Changes to a minibinder against ribosomal protein bS16

Our target was small ribosomal subunit protein bS16, with this sequence: MVTIRLQRGGAKKRPFYQVVVADSRNARDGRFIERVGFFNPVASGNAEKLNLDLARIEHWVGTGAAVSDRVAKLIKDAAKAA

We began with this 77-residue minibinder: SAEAERVLAAVKREVLALLRAKPDEPDTEAIEAAMAKIYEYADRIPERELDEILDEFDRFLNGGKAERRAFLRYLEQ

This is the structural model for those sequences.
């Protein structure tokens, strides 16, 4: 099953998430097919909090990719800000 | 350090309260904000404890009811 999910960045001090398309069978290993955005839950000032490539996300959803609950909410938020 | 351990404990209590307040539809934004306080102290929290809570939180973010229940169990320890 292909899913769109959050993946924590490499730095422990940084609450920064990549939004990735991954095969759920291999998701635990951190492997992914495509990065389609990022989410920074503590962004402030001029720092960008959420950036999603909605066209790519729509493509993957159209092919049957599942979307995690948190990512589904982020997509809704990004669409509303558009 | 003793301050970092107090912060970790306080964050755990706050997240637990948020999960219990809406068990079927948790306020994930509030939980994320509470978790973010840990990053201010990340260098002072023992690496084992830091890795443990961040891994549990990642599973919570990407999971469903079972992962939510597991996170709650972890916080109740």
């Amino acid at each position: 099953m292909v899913t769109i999910r959050l993946q924590r960045g490499g730095a422990k001090k940084r609450p920064f998430y990549q939004v990735v398309v991954a095969d759920s069978r291999n998701a635990r290993d951190g492997r992914f097919i495509e990065r389609v955005g990022f989410f920074n839950p503590v962004a402030s000032g001029n720092a960008e909090k959420l950036n999603l490539d909605l066209a790519r996300i729509e493509h993957w959803v159209g092919t049957g990719a599942a979307v995690s609950d948190r990512v589904a909410k982020l997509i809704k938020d990004a669409a509303k800000a558009a | 350090s003793a301050e970092a351990e107090r912060v970790l404990a306080a964050v755990k209590r706050e997240v637990l309260a948020l999960l219990r307040a809406k068990p079927d539809e948790p306020d994930t934004e509030a939980i994320e904000a509470a978790m973010a306080k840990i990053y201010e102290y990340a260098d002072r929290i023992p690496e084992r404890e830091l890795d443990e809570i961040l891994d549990e939180f990642d599973r919570f973010l990407n999971g469903g009811k079972a992962e939510r229940r597991a996170f709650l169990r972890y916080l109740e320890q």

Every structure and outcome here was predicted by computation rather than measured.

The first variant made two changes to the binder, Y39Q in helix 2 and D58Y in helix 3. Y39 had rested against the target's K13, R14 and P15, while D58 had a salt bridge to target R8 and a hydrogen bond to target Y17. With both changes made, binding would probably be about the same, so the starting design remained the running best. Q39 hydrogen-bonded to the target backbone at K13, and Y58 did so at L6 and R28. These new contacts may have offset the lost ones.

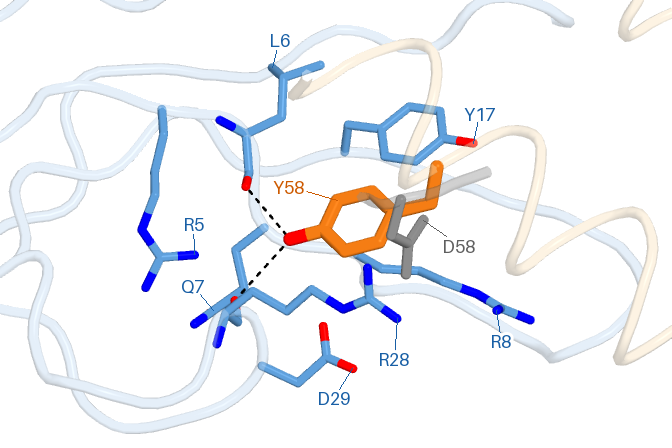
Here is D58Y near target L6, R8, Y17 and R28, with the old side chain gray, the new one orange and the target's residues blue. These views use one predicted model apiece and draw its polar contacts as dashes; the description keeps to bonds found in a majority of the models.

Next came L50A and L54P, both in helix 3. L50 had only grazed target K12, and L54 had lain against target R8. The pair hurt predicted binding badly, and the variant could not be placed reliably on the target. Proline within a helix breaks backbone hydrogen bonding, which makes it the natural suspect, though neither change was tried alone.

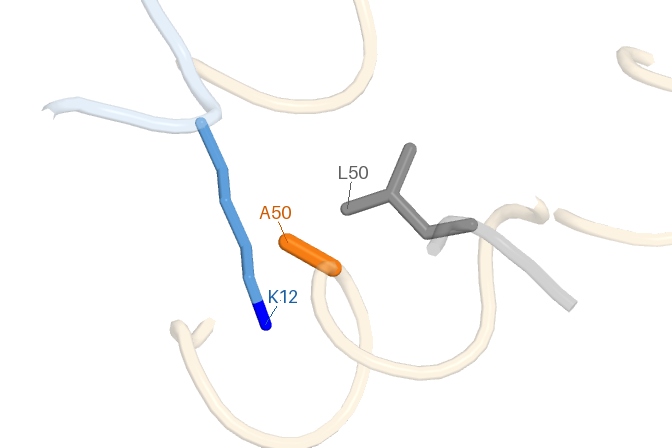
L50A is shown beside target K12, with the variant laid onto the earlier design's pose.

Another variant combined D43W in helix 2 with F57A in helix 3. D43 had formed a salt bridge with target K13, and F57 had just brushed target Y17. Together they greatly weakened computed binding. No convincing bound arrangement emerged, perhaps because a charge pair was lost, because the binder needed the phenylalanine for its own packing, or both.

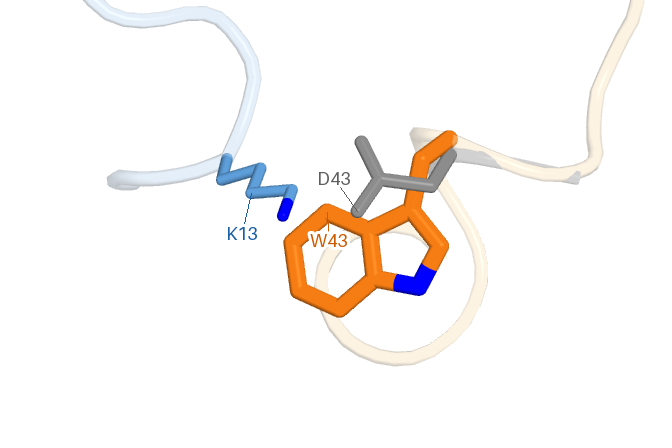
D43W appears with target K13, the variant overlaid on the earlier design's pose.

Then L54Q replaced the leucine lying against target R8. Predicted affinity stayed near that of the running best, and the change was not kept. Q54 still leaned on R8 and added hydrogen bonds to it and to the backbone of target K12. The position apparently accepted a polar side chain that suits a helix.

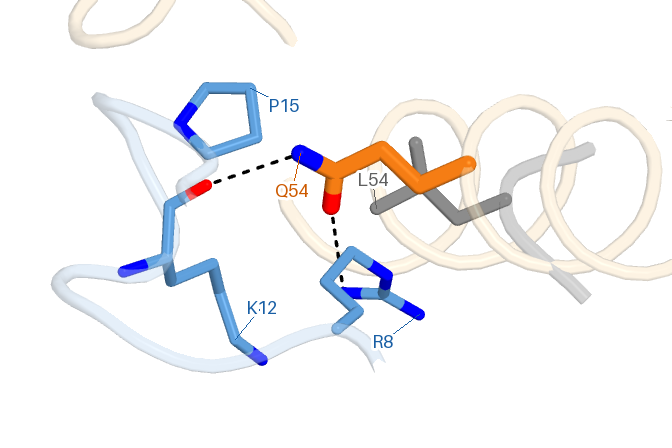
This view shows L54Q with target R8, K12 and P15.

F57R put arginine in place of the helix 3 ring that lightly touched target Y17. Bearing this substitution, the binder was predicted to bind far less strongly, and its placement became uncertain. So faint a contact hardly explains the loss. Both variants that removed F57 fared very poorly, which suggests that the ring supported the binder's own structure.

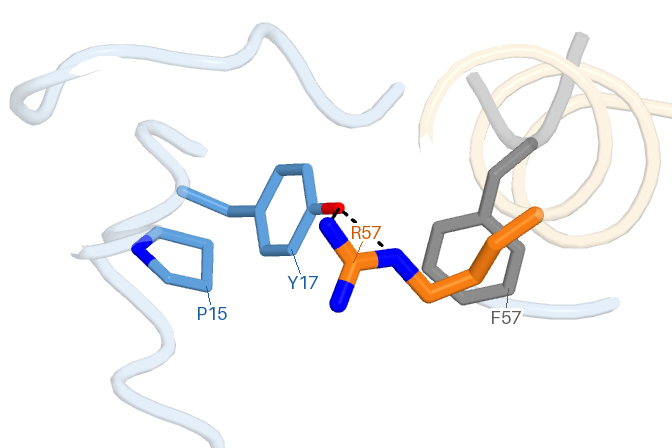
F57R is drawn alongside target P15 and Y17.

A turn farther along helix 3, L61K changed a leucine nestled against the target's L6, Y17 and R70. With lysine there, binding would probably be severely compromised. The modelling gave no dependable complex. A likely reason is that a positive charge had entered a largely nonpolar contact beside a target arginine.

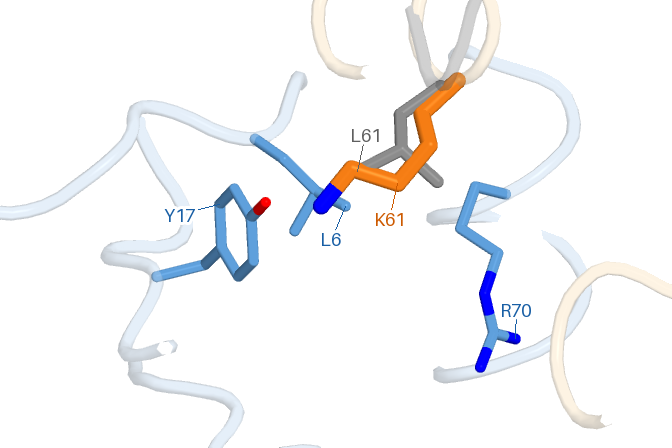
L61K is seen with target L6, Y17 and R70, the variant placed on the earlier design's pose.

Back in helix 2, E32T altered a glutamate that touched target F39 and made a salt bridge with target R70. The change hurt predicted binding and left the binder without a well-defined position. Threonine is shorter, uncharged and less comfortable in a helix, and any of these differences could have mattered.

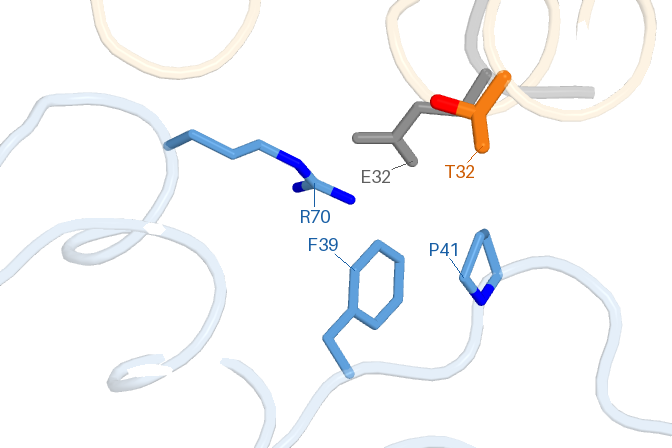
Here we see E32T with target F39, P41 and R70.

The next variant carried D43P and D58H. These binder aspartates had paired with target K13 and R8 respectively, and D58 had also hydrogen-bonded to target Y17. The two changes weakened modelled binding, and no new contacts could be trusted. Losing two negative charges opposite a basic surface is one plausible cause, and a proline in helix 2 is another.

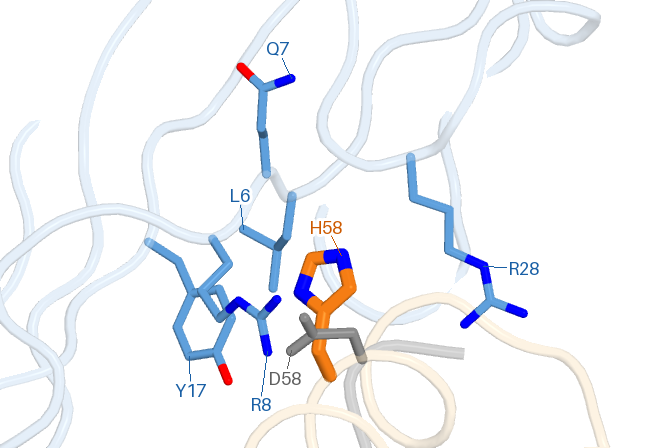
D58H is shown among target L6, Q7, R8, Y17 and R28.

E47D shortened the helix 3 glutamate that formed a salt bridge with target K12. Computed affinity was essentially retained, so the running best stayed as it was. D47 paired with both K12 and K13 of the target. Lysines are long and flexible, which may be why either acid served.

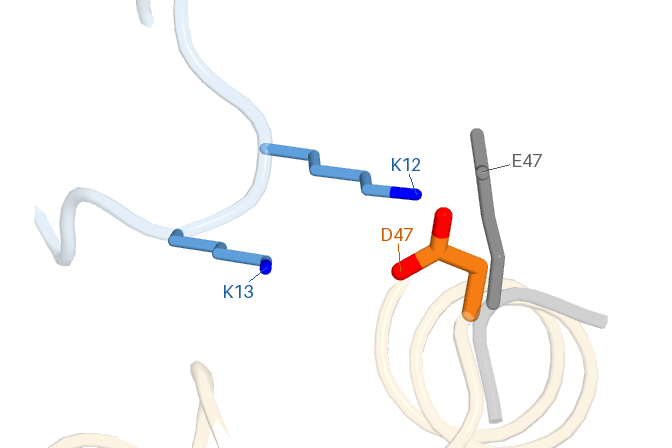
This is E47D beside target K12 and K13.

D51W put tryptophan on the next turn of helix 3, where aspartate had lain against target K12 and paired with its charge. With this substitution, the binder was expected to bind less strongly. There was no clear bound structure to inspect, but a bulky neutral ring was probably a poorer partner for that lysine.

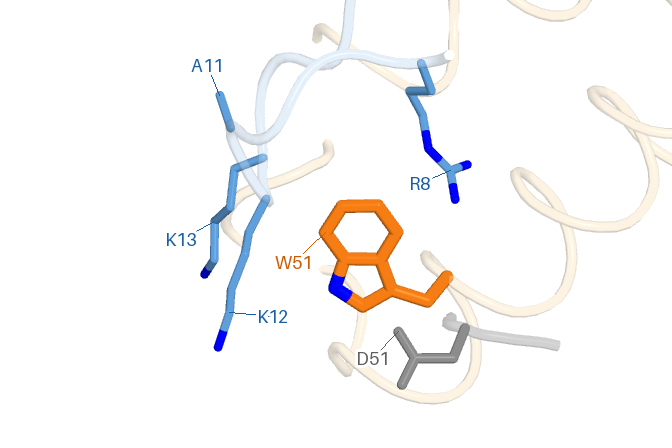
D51W appears with target R8, A11, K12 and K13.

A42I enlarged a helix 2 alanine that sat against target K13. If this change were made, binding would probably be compromised. The prediction did not settle on a reliable complex. Perhaps the branched isoleucine crowded a spot where a methyl group had allowed a close approach.

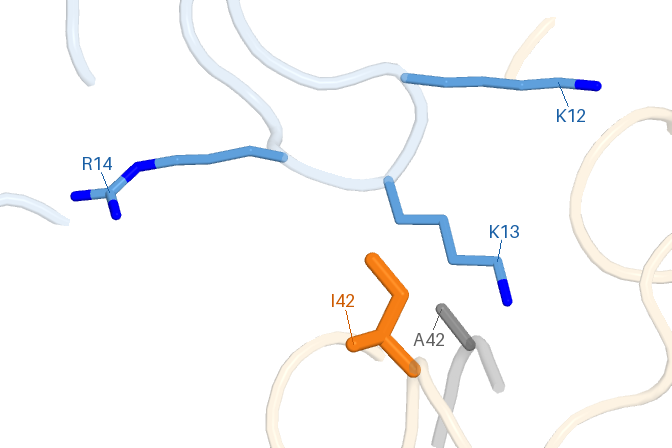
A42I is drawn with target K12, K13 and R14.

D58R reversed the charge of the binder aspartate that engaged target R8 and Y17. The change hurt computed binding severely, leaving no trustworthy placement, and repulsion from R8 is the likely reason. Tyrosine had been tolerated here alongside Y39Q, so the added positive charge may have mattered more than the missing salt bridge.

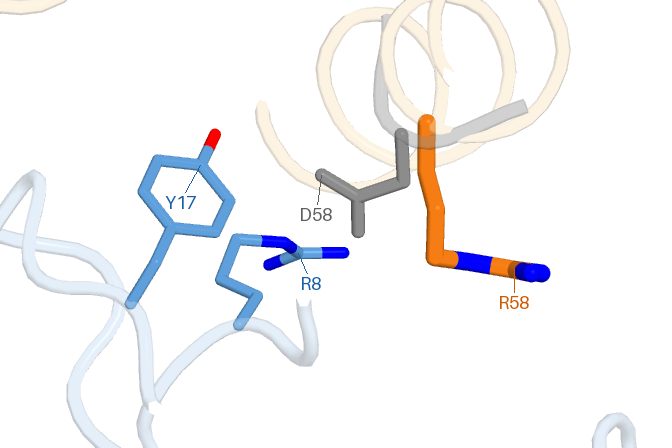
D58R is shown with target R8 and Y17, the variant superimposed on the earlier design's pose.

Still on the starting design, F60Y added a hydroxyl to a helix 3 ring that had no consistent contact with the target. F60Y strengthened predicted binding, and this variant became the running best. Y60 made no consistent contact either, but the interface shifted elsewhere. Binder P26 gained a backbone hydrogen bond to target R70, binder I31 came against that arginine, and binder T28 moved from it to target F39. Binder E29 no longer sat near the like charge of target D77, and binder E32 lost its salt bridge to R70. The benefit may therefore have been indirect, and that bridge seemed dispensable.

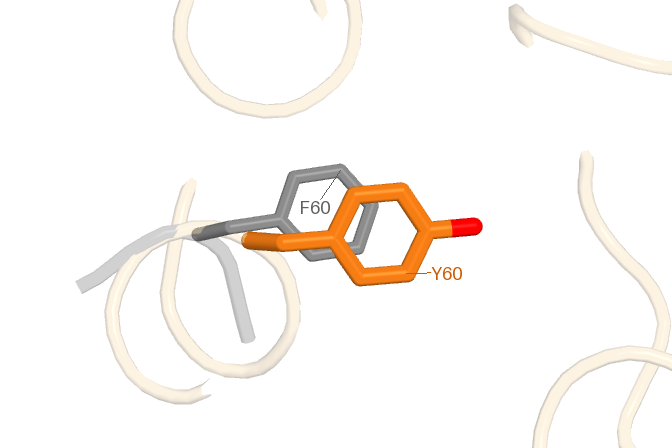
F60Y is shown alone, with no target residue close enough to be drawn.

With Y60 carried forward, M35P replaced a helix 2 methionine that lay across the target's P15, Y17, P41 and V42. Modelled affinity was diminished relative to the running best. Of those partners, P35 reached only P15 and P41, and the hydrogen bond from binder P26 to target R70 disappeared. Proline was probably too short to cover this nonpolar patch and may also have distorted the helix.

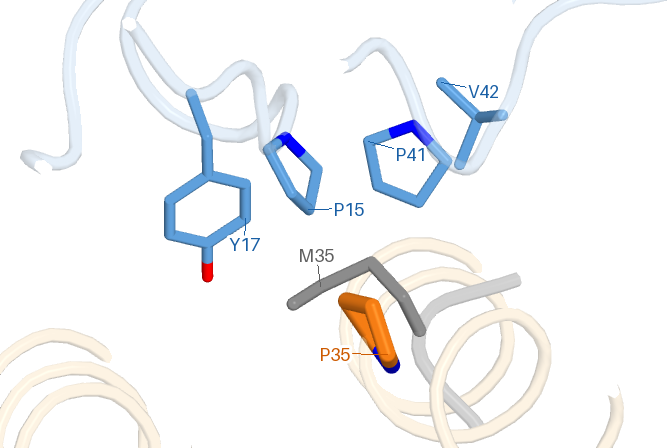
Here is M35P with target P15, Y17, P41 and V42.

P26A changed the binder loop residue whose backbone hydrogen-bonded to target R70. Bearing alanine there, the binder was predicted to bind with much the same strength, so proline stayed. A26 touched target K73, and the backbone of binder E25 took over the bond to R70. A backbone contact needs no particular side chain, which may explain the tolerance.

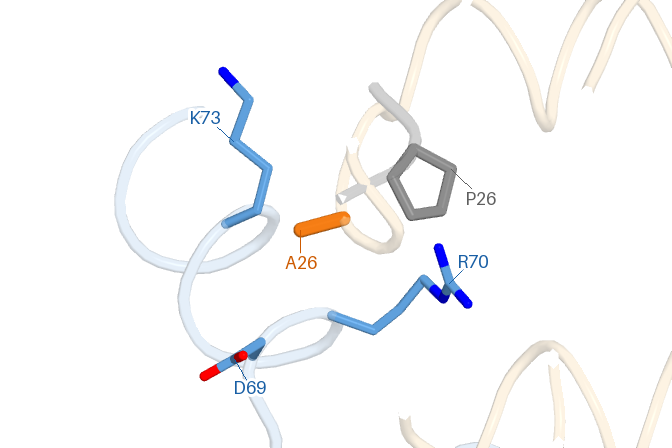
P26A appears with target D69, R70 and K73, the old binder laid onto the new pose.

I31M exchanged the helix 2 isoleucine resting against target R70 for methionine. With this change, binding would probably be improved, and the variant became the running best. M31 kept the R70 contact and also reached target F39, which binder T28 gave up. Binder P26 now settled against target D69, R70 and K73. The longer, unbranched side chain seemed better able to span the aromatic ring and the arginine.

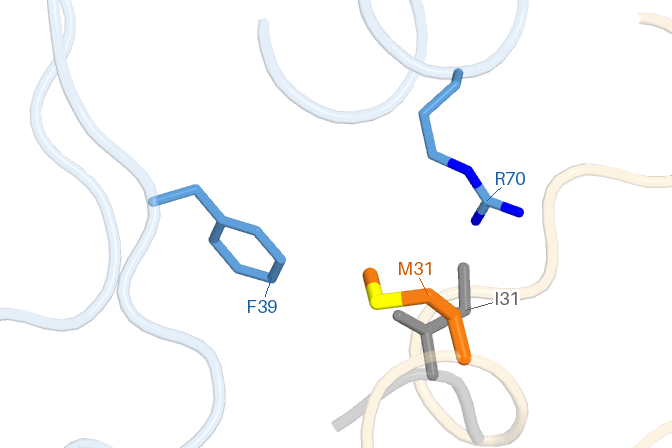
This view shows I31M with target F39 and R70.

Onto the design carrying M31 and Y60 came L54Y and L61M, both in helix 3. L54 had lain against target R8, while L61 had touched target L6 and Y17 and made a backbone hydrogen bond to target R70. The pair helped predicted binding greatly and was kept. Y54 spread across the target's R8, K13 and P15 and hydrogen-bonded to the K13 backbone. M61 held on to L6 and Y17, lost the R70 bond and reached target F39, while binder Y39 gained contact with target V42. Broader packing probably explains the gain, but we cannot divide the credit between the two changes.

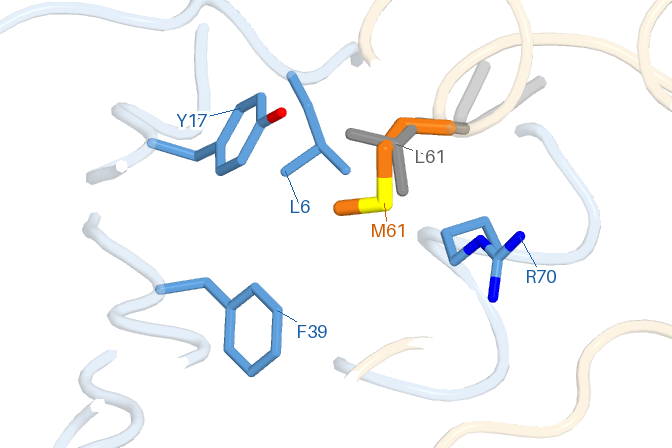
L61M is drawn with target L6, Y17, F39 and R70.

That variant was the best overall. It carried I31M, L54Y, F60Y and L61M, was predicted to bind far better than the starting design, and had a confidently modelled interface.

Its sequence was: SAEAERVLAAVKREVLALLRAKPDEPDTEAMEAAMAKIYEYADRIPERELDEIYDEFDRYMNGGKAERRAFLRYLEQ

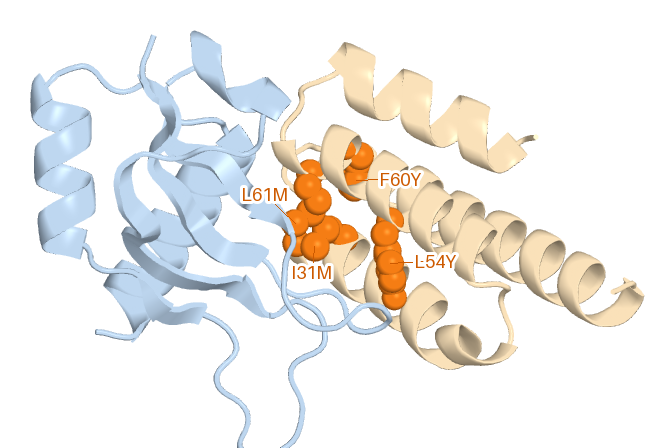
The whole final complex is shown with the target pale blue, the binder pale orange and the side chains that differ from the start as orange spheres.

So what did this target want from a binder? The predictions favored, first, nonpolar side chains with enough reach to cover the target's L6, P15, Y17, F39 and P41. Methionines at binder positions 31, 35 and 61 did that job. Beside them, tyrosines at 39 and 54 combined packing with hydrogen bonds along the target loop from K13 to P15, although Y54 and M61 were only assessed together.

Second, they favored acids opposite the target's basic residues. In the best design, binder D43 paired with target K13, binder E47 with target K12, binder D55 and D58 with target R8, and binder E32 with target K49. Binder N62 added a hydrogen bond to the target backbone at L6. The predictions also preferred a small residue at binder position 42, phenylalanine at 57 and tyrosine at 60, which in the final complex did hydrogen-bond to target R70.

What they disfavored was positive charge at binder positions 57, 58 and 61, threonine at 32, and bulky replacements at 42 and 51. And every variant that put a proline into helix 2 or helix 3 was predicted to bind less well.